User: The target is 2,3-dihydro-2,3-dihydroxybenzoate dehydrogenase from Betaproteobacteria, and the sequence may be only one domain of it.
Target sequence: MVGLDFTGQCVWVTGAAQGIGQEVARRFVEAGARVIALDLKFNSPAARGGVLRELPLDIRDANAVAALCRRLAEEDALPDVLVNAAGVLRLGAFDALSIDDWQQCLAVNVSGPFYLLRALMPHFKARRAGAIVNVASNAATCRA
Starting minibinder, the first parent sequence: SMRKLSFEELERAAKRVIDDPGNQDKNIDALLASMQSVLQNAPSEEIVFRLNEVAGVAKKILMKRLRGEKPTEEDRRELERALERVRRAVEAA

Structure prediction before any mutation:
């Protein structure tokens, strides 16, 4: 099978500190992309590959999203591909902590993609190109 | 009851996503707050599932509006059906 080639492309991945988002970010790096990994915080060094940037961002914060997008526009680092992997819901037993965890995940899943797309839409329109991938499209699944 | 009041707040907040697109930051905040209130007053796995359905439909409508597309009558009906499923789950709890 021929491998995918994203050489020369910039890819943003939200939720990239762990889980599916981290795996997606790693796969894009392996495919030759410059990857900007976005999450609340990063506890470990980035995967080796020389083109992965790990930037903290709370995508629930509209002002923080807009500020980061402006900064990265100045660096010619706005995305060709945006991957929304933050906010994949997995819930355990219900209690006060579980409800709060669910609400925050939901905010990430609703607010984050909205704020990011709003900030990036002029860029995608000006290029008449770009792809948006939503990993959490059926995040209505929950567990007892 | 608090369960009924919290559902009514959710219904209003969700419908503003369609009806008041000039205030989507505020609409998103109200939607998320009202969903938390519904779950706090009627905690169950069923209600989580139904709230996630409302959130999914609302998100679709938010993204359409941002792209300059108008929500359709089917989008409105889909939202109303998802809200009705929450109402039924709250009433059964």
């Amino acid at each position: 099978m021929v491998g995918l080639d994203f050489t020369g492309q910039c890819v943003w991945v939200t939720g990239a500190a762990q889980g599916i988002g981290q795996e997606v970010a790693r796969r894009f790096v392996e495919a030759g992309a410059r990857v900007i990994a976005l999450d609340l915080k990063f506890n470990s060094p980035a995967a080796r590959g020389g083109v992965l940037r790990e930037l903290p961002l709370d995508i629930r914060d509209a002002n923080a999203v807009a500020a980061l997008c402006r900064r990265l526009a100045e660096e010619d680092a706005l995305p060709d591909v945006l991957v929304n992997a933050a906010g994949v819901l997995r819930l355990g037993a219900f209690d006060a902590l579980s409800i709060d965890d669910w609400q925050q995940c939901l905010a990430v899943n609703v607010s984050g993609p909205f704020y990011l797309l709003r900030a990036l839409m002029p860029h995608f329109k000006a290029r008449r190109a770009g792809a948006i991938v939503n990993v959490a499209s059926n995040a209505a699944t929950c567990r007892a | 009851s608090m369960r009924k009041l919290s559902f009514e707040e959710l219904e209003r907040a969700a419908k503003r996503v369609i009806d008041d697109p000039g205030n989507q930051d505020k609409n998103i905040d109200a939607l998320l707050a009202s969903m938390q209130s519904v779950l706090q007053n009627a905690p169950s796995e069923e209600i989580v599932f139904r709230l996630n359905e409302v959130a999914g439909v609302a998100k679709k409508i938010l993204m359409k509006r941002l792209r300059g597309e108008k929500p359709t009558e089917e989008d409105r009906r889909e939202l109303e059906r998802a809200l009705e499923r929450v109402r039924r789950a709250v009433e059964a709890a």
The structures and the binding effects discussed here all come from computation; none has been measured. The first candidate carries D25R and L32R in the binder's helix 2 and L66K in its helix 3. What do those residues do, and how does the candidate fare?

Reply: In the parent sequence, binder Asp25 forms a salt bridge with target Arg118. Binder Leu32 rests against target Leu106 and Ala107, and binder Leu66 against target Phe114, Leu117 and Arg118. With all three substitutions, predicted binding is far weaker, and the parent sequence stays. The model finds no reliable placement for this candidate, so its new contacts can't be read. A likely factor is charge: Arg25 would face Arg118 with the same sign. The three effects can't be separated.

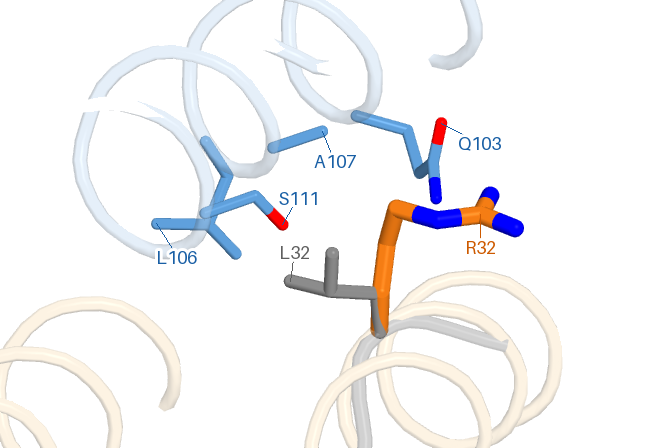
Binder substitution L32R, old side chain gray and new one orange, laid onto the parent pose near target residues Gln103, Leu106, Ala107 and Ser111 in blue. These views use one predicted model apiece and draw its polar contacts as dashes; the text follows the consensus of the predictions, so the two can differ.

User: Next is Q24K in helix 2 with R67H in helix 3. What are they next to?

Reply: Binder Gln24 lies against target Phe114, and binder Arg67 against target Met121. This candidate is predicted to bind far worse, so the parent sequence is unchanged. Again the model gives no trustworthy pose, and so no contacts to compare. Lys24 would bring a positive charge toward an aromatic, uncharged side chain, which may not help, but the pair can't be untangled.

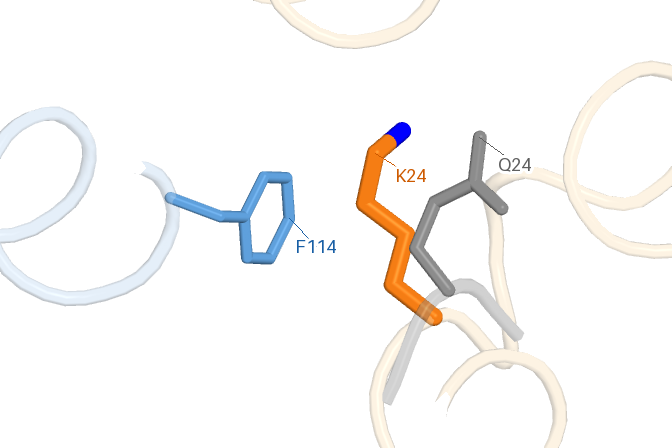
Binder substitution Q24K laid onto the parent pose beside target residue Phe114.

User: What about Q40E in helix 2 together with M63F in helix 3?

Reply: Gln40 of the binder touches target Ile99, while binder Met63 sits among target Pro113, Phe114 and Leu117. The modelled interface improves, and this candidate becomes the parent sequence, now with Glu40 and Phe63. Both new residues keep the same target neighbors as the old ones. Phe63 may gain from putting an aromatic ring in a greasy setting that includes Phe114, although this candidate alone can't say which substitution matters.

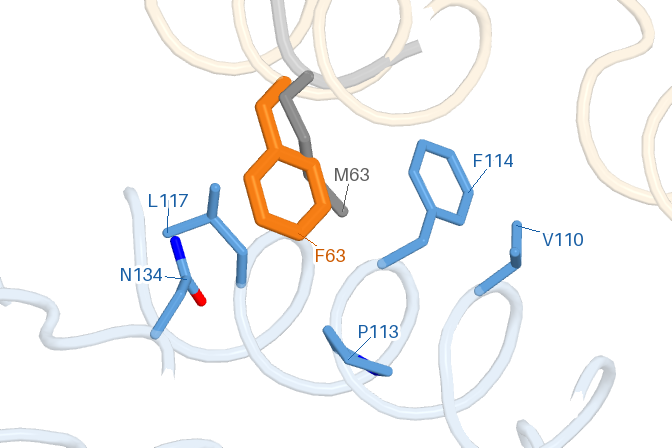
Binder substitution M63F with target residues Val110, Pro113, Phe114, Leu117 and Asn134.

User: Now a single substitution, L51I in helix 3. Does the branched isomer do the same job?

Reply: Binder Leu51 presses on target Trp102. Swapping it for Ile leaves predicted binding about the same, so the parent sequence is kept. Ile51 has only marginal contact, with target Leu106. Elsewhere, binder Gln36 gains a hydrogen bond to target Asp100, but binder Ile28 loses Ser111, binder Asn52 loses its hydrogen bond to Trp102, and binder Phe63 loses Phe114. The contacts don't explain why so many losses cost so little.

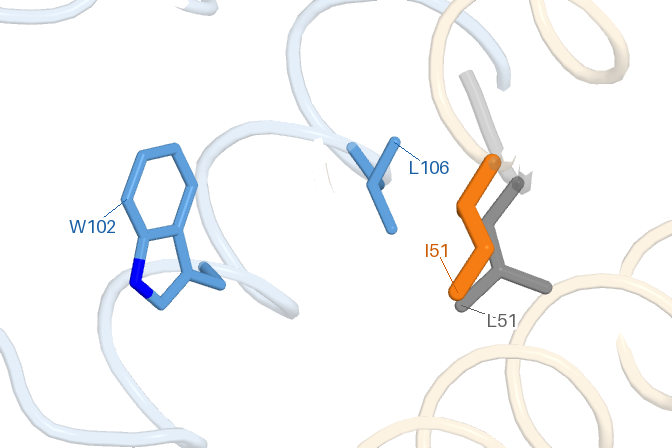
Binder substitution L51I with target residues Trp102 and Leu106.

User: F63I then tests position 63 by itself. What changes?

Reply: Phe63 of the binder starts out against target Pro113, Phe114 and Leu117. F63I is predicted to weaken binding, so Phe63 stays in the parent sequence. Ile63 still meets Pro113 and Leu117 but no longer Phe114, and binder Ile28 loses its contact with target Ser111. The smaller side chain, with no aromatic ring, probably fills this spot less well.

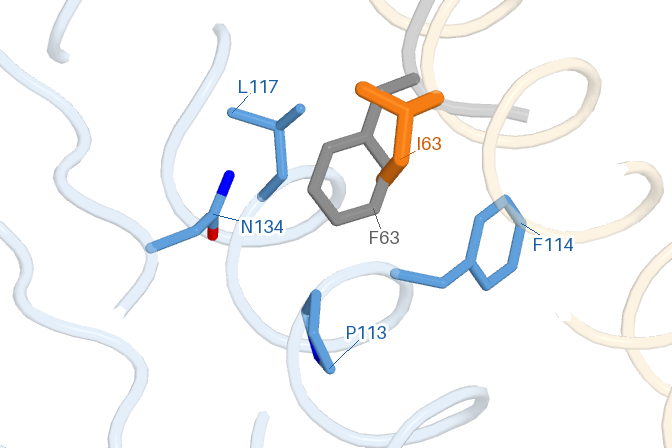
Binder substitution F63I with target residues Pro113, Phe114, Leu117 and Asn134.

User: And V48M, also in helix 3?

Reply: Binder Val48 contacts target Phe94 and Trp102. V48M is predicted to strengthen binding, and Met48 joins the parent sequence. It keeps both neighbors and adds target Leu97. The likely reason is size: Met is longer than Val and still nonpolar, so it can cover more of this hydrophobic patch.

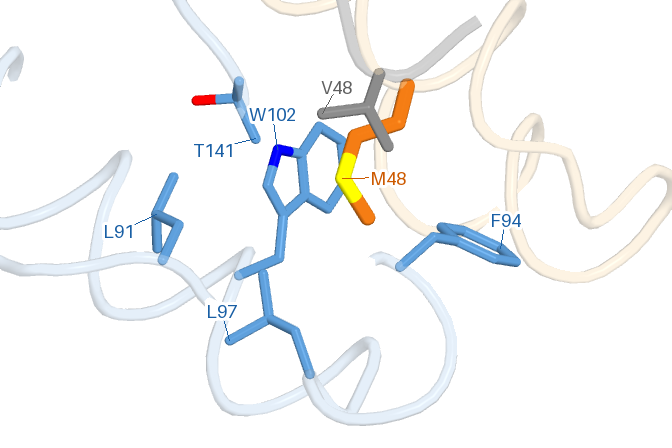
Binder substitution V48M with target residues Leu91, Phe94, Leu97, Trp102 and Thr141.

User: The next candidate pairs L51K with L66V, both in helix 3. What is at stake?

Reply: Binder Leu51 lies on target Trp102, and binder Leu66 touches target Phe114, Leu117 and Arg118. With both changed, predicted binding is much weaker, and the parent sequence stands. The model can't settle on a dependable pose, which leaves no new contacts to describe. Lys51 would place a charge where a nonpolar residue meets Trp102, a plausible cost, but the loss can't be assigned to either substitution.

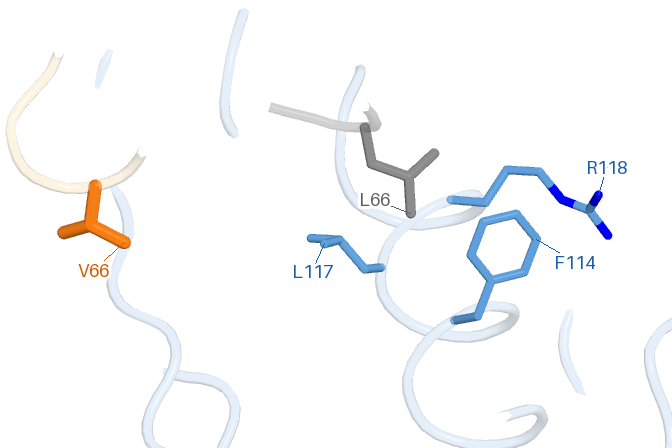
Binder substitution L66V laid onto the parent pose near target residues Phe114, Leu117 and Arg118.

User: Then come D25E in helix 2 and F49M and N52Q in helix 3, all at once.

Reply: Asp25 of the binder holds a salt bridge with target Arg118, and binder Asn52 a hydrogen bond to target Trp102. Binder Phe49 has no lasting target contact. Together the three are predicted to bind better, so the parent sequence now includes Glu25, Met49 and Gln52. Glu25 now rests on target Met121 instead, Gln52 hydrogen-bonds to target Asn109, and Met49 still has no lasting contact. Binder Met35 loses Trp102, and binder Gln36 loses Ile99. Gln52's longer side chain may help it reach Asn109, but no single substitution can be credited.

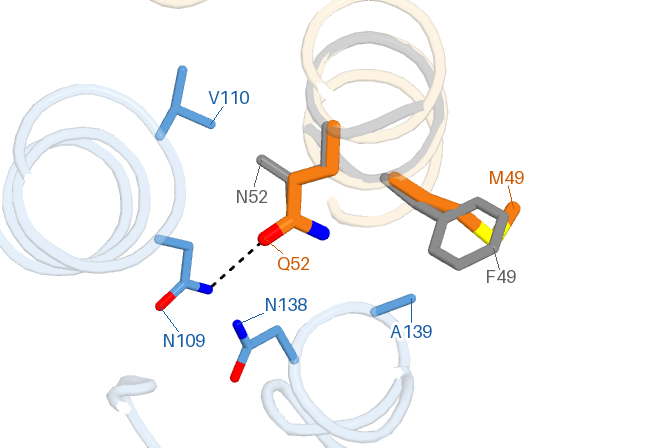
Binder substitutions N52Q and F49M, with the old binder laid onto the new pose, near target residues Asn109, Val110, Asn138 and Ala139.

User: From that parent, try G22E in a loop, I28L in helix 2 and M49F in helix 3. Which of these positions even touches the target?

Reply: Only binder Ile28 does so steadily, against target Phe114, Arg118 and Met121. The candidate is predicted to bind worse, and the parent sequence is retained. The binder shifts, and Leu28 meets Val110, Ser111 and Phe114 instead. Binder Leu32 gains a hydrogen bond from its backbone to target Gln103, binder Met35 regains Trp102, and binder Lys59 touches Val110. Those gains don't make up the difference. Losing Arg118 and Met121 at position 28 may contribute, though the other two substitutions can't be excluded.

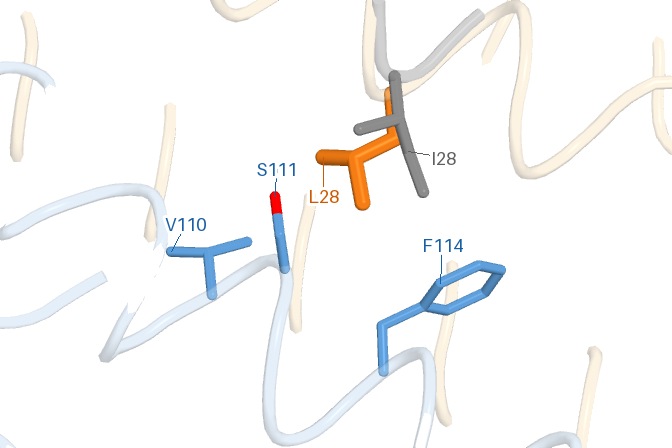
Binder substitution I28L, with the old binder laid onto the new pose, near target residues Val110, Ser111 and Phe114.

User: What if helix 3 takes F63L, L66S and R67E together?

Reply: In this parent, binder Phe63 lies against target Phe124, Gly130, Ala131 and Ile132, and binder Leu66 against target Met121 and Phe124. Binder Arg67 only grazes target Arg128, Ala129 and Gly130. The modelled interface deteriorates severely, so nothing is carried forward. No pose is reliable enough to show new contacts. Ser66 is small and polar where Leu66 meets nonpolar residues, a likely weakness, but it can't be blamed alone.

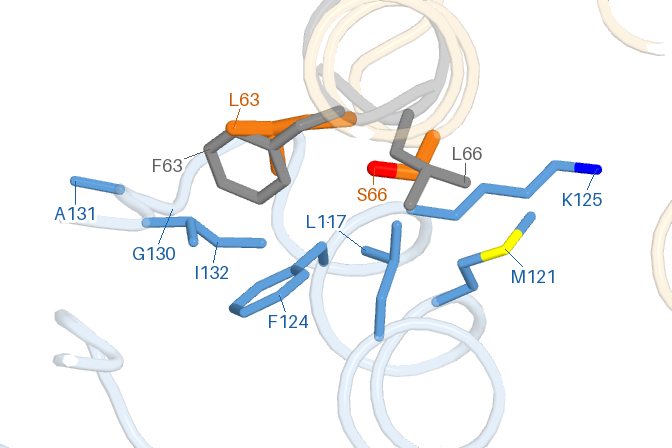
Binder substitutions F63L and L66S with target residues Leu117, Met121, Phe124, Lys125, Gly130, Ala131 and Ile132.

User: Here is another helix 3 triple: M48E, L66V and R67E. Could an acid work at position 48?

Reply: Met48 of the binder contacts target Trp102, Cys105 and Leu106; Leu66 sits on target Met121 and Phe124; Arg67 has slight contact with target Arg128, Ala129 and Gly130. The candidate is predicted to bind far worse, and the parent sequence holds. Yet many contacts survive. Glu48 keeps Trp102 and Cys105 and hydrogen-bonds to Asn109, Val66 reaches Met121, Phe124 and Lys125, and Glu67 is close only to Gly130. Binder Glu45 also gains a salt bridge with target Arg90, and binder Leu51 meets Leu106. The contact list doesn't account for so large a drop; a charge at position 48, in a mostly nonpolar patch, is one possible cause.

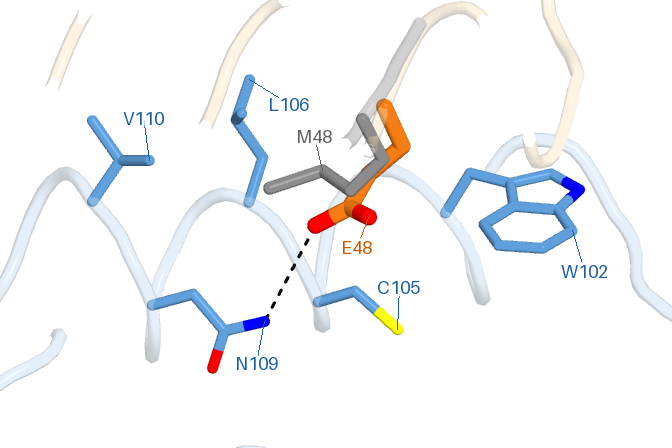
Binder substitution M48E with target residues Trp102, Cys105, Leu106, Asn109 and Val110.

User: Moving to helix 2, consider Q24P, I28V and L39F.

Reply: Binder Gln24 has only a glancing contact with target Met121. Binder Ile28 touches target Phe114, Arg118 and Met121, and binder Leu39 touches target Trp102 and Leu106. Predicted binding is far weaker with the three combined, so the parent sequence remains. Pro24 does rest on Met121, and Phe39 adds Ile99 to its two neighbors, but Val28 retains only Phe114. Val's smaller side chain may leave part of that site uncovered. Even so, the contacts don't fully explain the size of the loss or divide it among the three.

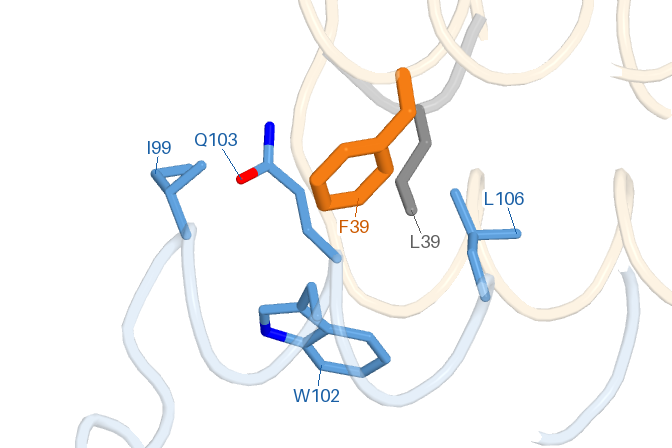
Binder substitution L39F with target residues Ile99, Trp102, Gln103 and Leu106.

User: Would more bulk help? The candidate has L32W in helix 2, S44A in a loop and F63W in helix 3.

Reply: Leu32 of the binder sits against target Ser111, Phe114 and Tyr115, and Phe63 against target Phe124, Gly130, Ala131 and Ile132. Binder Ser44 just reaches target Trp102. This candidate is predicted to bind much worse and leaves the parent sequence as it is. The model offers no confident arrangement, so the new contacts are unknown. Trp is larger than either Leu or Phe and may not fit at one or both sites, but the set doesn't show which.

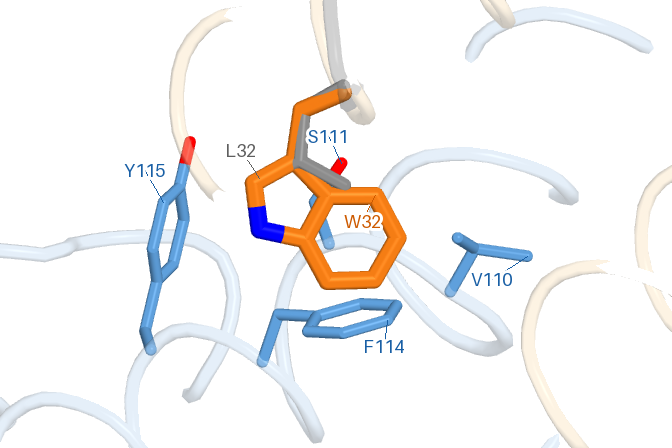
Binder substitution L32W laid onto the parent pose near target residues Val110, Ser111, Phe114 and Tyr115.

User: Q52S in helix 3 comes alone. Can a shorter polar residue replace Gln?

Reply: Binder Gln52 makes a hydrogen bond to target Asn109. Q52S is predicted to weaken binding, so Gln52 is kept. Ser52 hydrogen-bonds instead to target Trp102 and to the backbone of target Ala140, which it also touches. Binder Leu32 gains a backbone hydrogen bond to target Gln103, and binder Met35 regains Trp102. On contacts alone this looks like a gain, so they don't explain the result. The lost link to Asn109, perhaps beyond the shorter Ser, is the only visible cost.

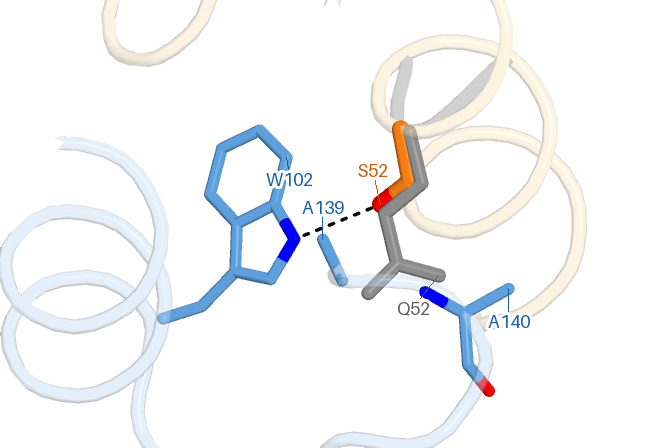
Binder substitution Q52S, with the old binder laid onto the new pose, near target residues Trp102, Ala139 and Ala140.

User: I28L returns, this time with I18L in helix 1.

Reply: Binder Ile18 has no steady contact with the target, whereas binder Ile28 meets Phe114, Arg118 and Met121. The pair is predicted to bind worse, and the parent sequence is unaltered. The pose shifts, Leu28 again faces target Val110, Ser111 and Phe114, and binder Lys59 gains Val110. As before, Leu28 gives up Arg118 and Met121, which may matter, though I18L could also play a part.

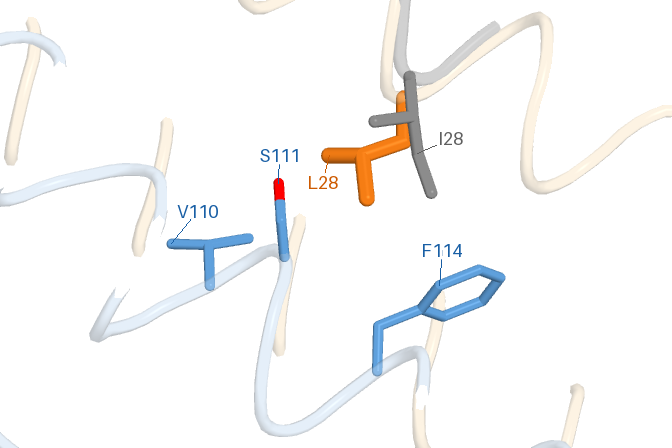
Binder substitution I28L, from the pair with I18L, with the old binder laid onto the new pose near target residues Val110, Ser111 and Phe114.

User: What does Q36R in helix 2 do alongside M49F in helix 3?

Reply: Gln36 of the binder is only marginally in contact with target Leu106, and Met49 has no stable partner. Predicted binding is essentially unchanged, so the parent sequence stays. Arg36 touches target Ile99 and Gln103 and forms a salt bridge with target Asp100, Phe49 touches target Ala139, and binder Leu32 gains a backbone hydrogen bond to Gln103. Opposite charges explain the new salt bridge, but not why it brings no predicted benefit.

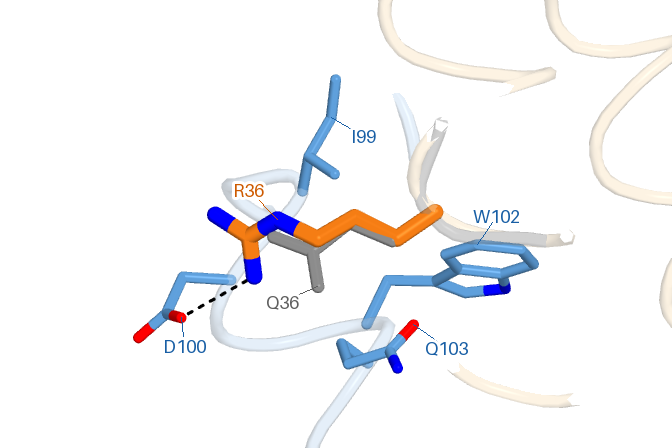
Binder substitution Q36R, from the pair with M49F, with the old binder laid onto the new pose near target residues Ile99, Asp100, Trp102 and Gln103.

User: And Q36R without M49F?

Reply: The starting point is the same slight contact between binder Gln36 and target Leu106. This candidate also comes out about level with the parent sequence, which is retained. The pose shifts, Arg36 meets target Ile99 and pairs with Asp100, and binder Leu32 again makes its backbone hydrogen bond to Gln103. A surface salt bridge may be offset by the cost of stripping water from both charges. Since the result is similar with or without M49F, that substitution appears to matter little in this setting.

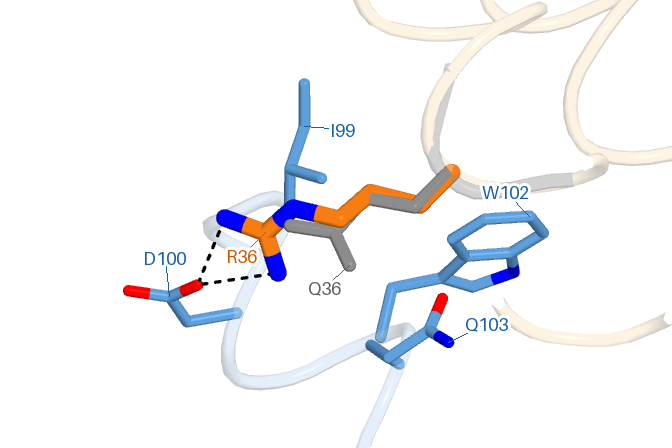
Binder substitution Q36R alone, with the old binder laid onto the new pose, near target residues Ile99, Asp100, Trp102 and Gln103.

User: Next are D29E and Q36M in helix 2 and E45N in helix 3.

Reply: Binder Asp29 forms a salt bridge with target Arg118, binder Gln36 is just within reach of target Leu106, and binder Glu45 lies against target Trp102. The trio is predicted to weaken binding greatly, so the parent sequence is kept. The pose moves. Glu29 has only faint contact with target Tyr115, Met36 touches Ile99 and Gln103, Asn45 touches Phe94, and binder Met35 regains Trp102. Losing the charge pairing with Arg118 is a plausible contributor, but the three substitutions aren't separated.

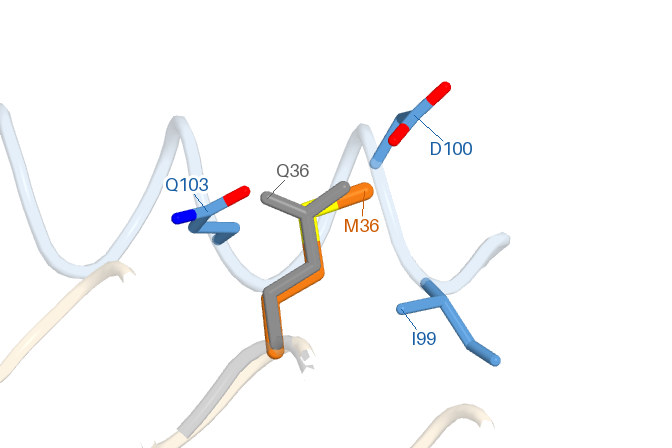
Binder substitution Q36M, with the old binder laid onto the new pose, near target residues Ile99, Asp100 and Gln103.

User: How does E45R, a full charge reversal in helix 3, compare?

Reply: Binder Glu45 rests on target Trp102. Reversing its charge makes little difference to predicted binding, and Glu45 remains in the parent sequence. Arg45 keeps Trp102 and adds target Phe94, while binder Glu40 gains a hydrogen bond to target Gln103. The sign of the charge seems to matter little here, perhaps because the neighbors are uncharged aromatics.

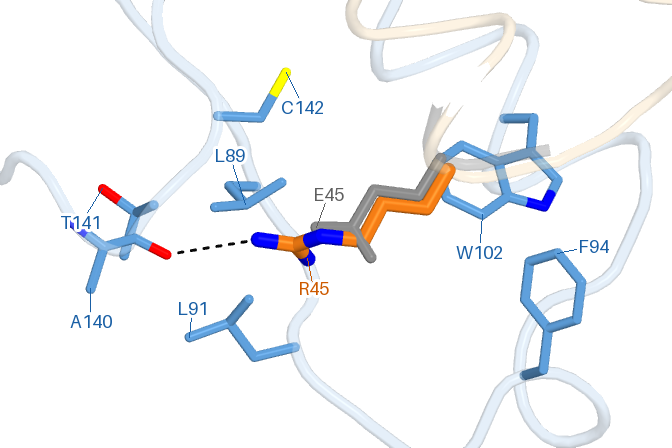
Binder substitution E45R with target residues Leu89, Leu91, Phe94, Trp102, Ala140, Thr141 and Cys142.

User: Which sequence is the overall best, and how does it compare with the start?

Reply: It is the parent sequence carrying D25E, Q40E, V48M, F49M, N52Q and M63F, and it is predicted to bind far better than the starting design.
Best sequence: SMRKLSFEELERAAKRVIDDPGNQEKNIDALLASMQSVLENAPSEEIMMRLQEVAGVAKKILFKRLRGEKPTEEDRRELERALERVRRAVEAA

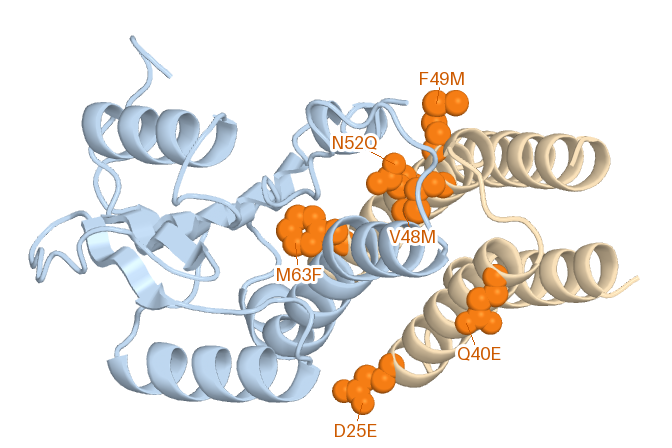
The whole modelled complex, target pale blue and binder pale orange, with the side chains that differ from the start as orange spheres.

User: So what does this target want from a binder?

Reply: The predictions favor two binder helices that present a mostly nonpolar face to the target, with a few well-placed polar contacts. In helix 3, position 48 favors a long nonpolar side chain: Met improves on Val beside target Trp102. Position 63 favors Phe, since Ile alone is worse, and the candidates containing Leu or Trp there also fail, though with other changes present. Leu is the safe choice at 66, where it meets target Met121 and Phe124; every candidate replacing it does far worse, but never as a lone change.

In helix 2, the predictions favor keeping Ile28 and Leu32 around target Phe114, and Leu39 against Trp102 and Leu106. The evidence is shared with other substitutions at all three. Asp29 is worth keeping for its salt bridge with target Arg118, with the same caution. At position 52, Gln, which hydrogen-bonds to target Asn109, is favored over Ser.

Positions 36, 45 and 51 look more forgiving: Q36R, E45R and L51I each change little alone. New contacts there, even a salt bridge with target Asp100, don't ensure a predicted gain.

What to avoid, then, is putting charge into the nonpolar face, as at 32, 48, 51 or 66, shrinking the side chain at 63, or assuming that more bulk or more contacts mean stronger binding. The warnings about charge come only from combined substitutions, so they are sensible cautions rather than isolated effects.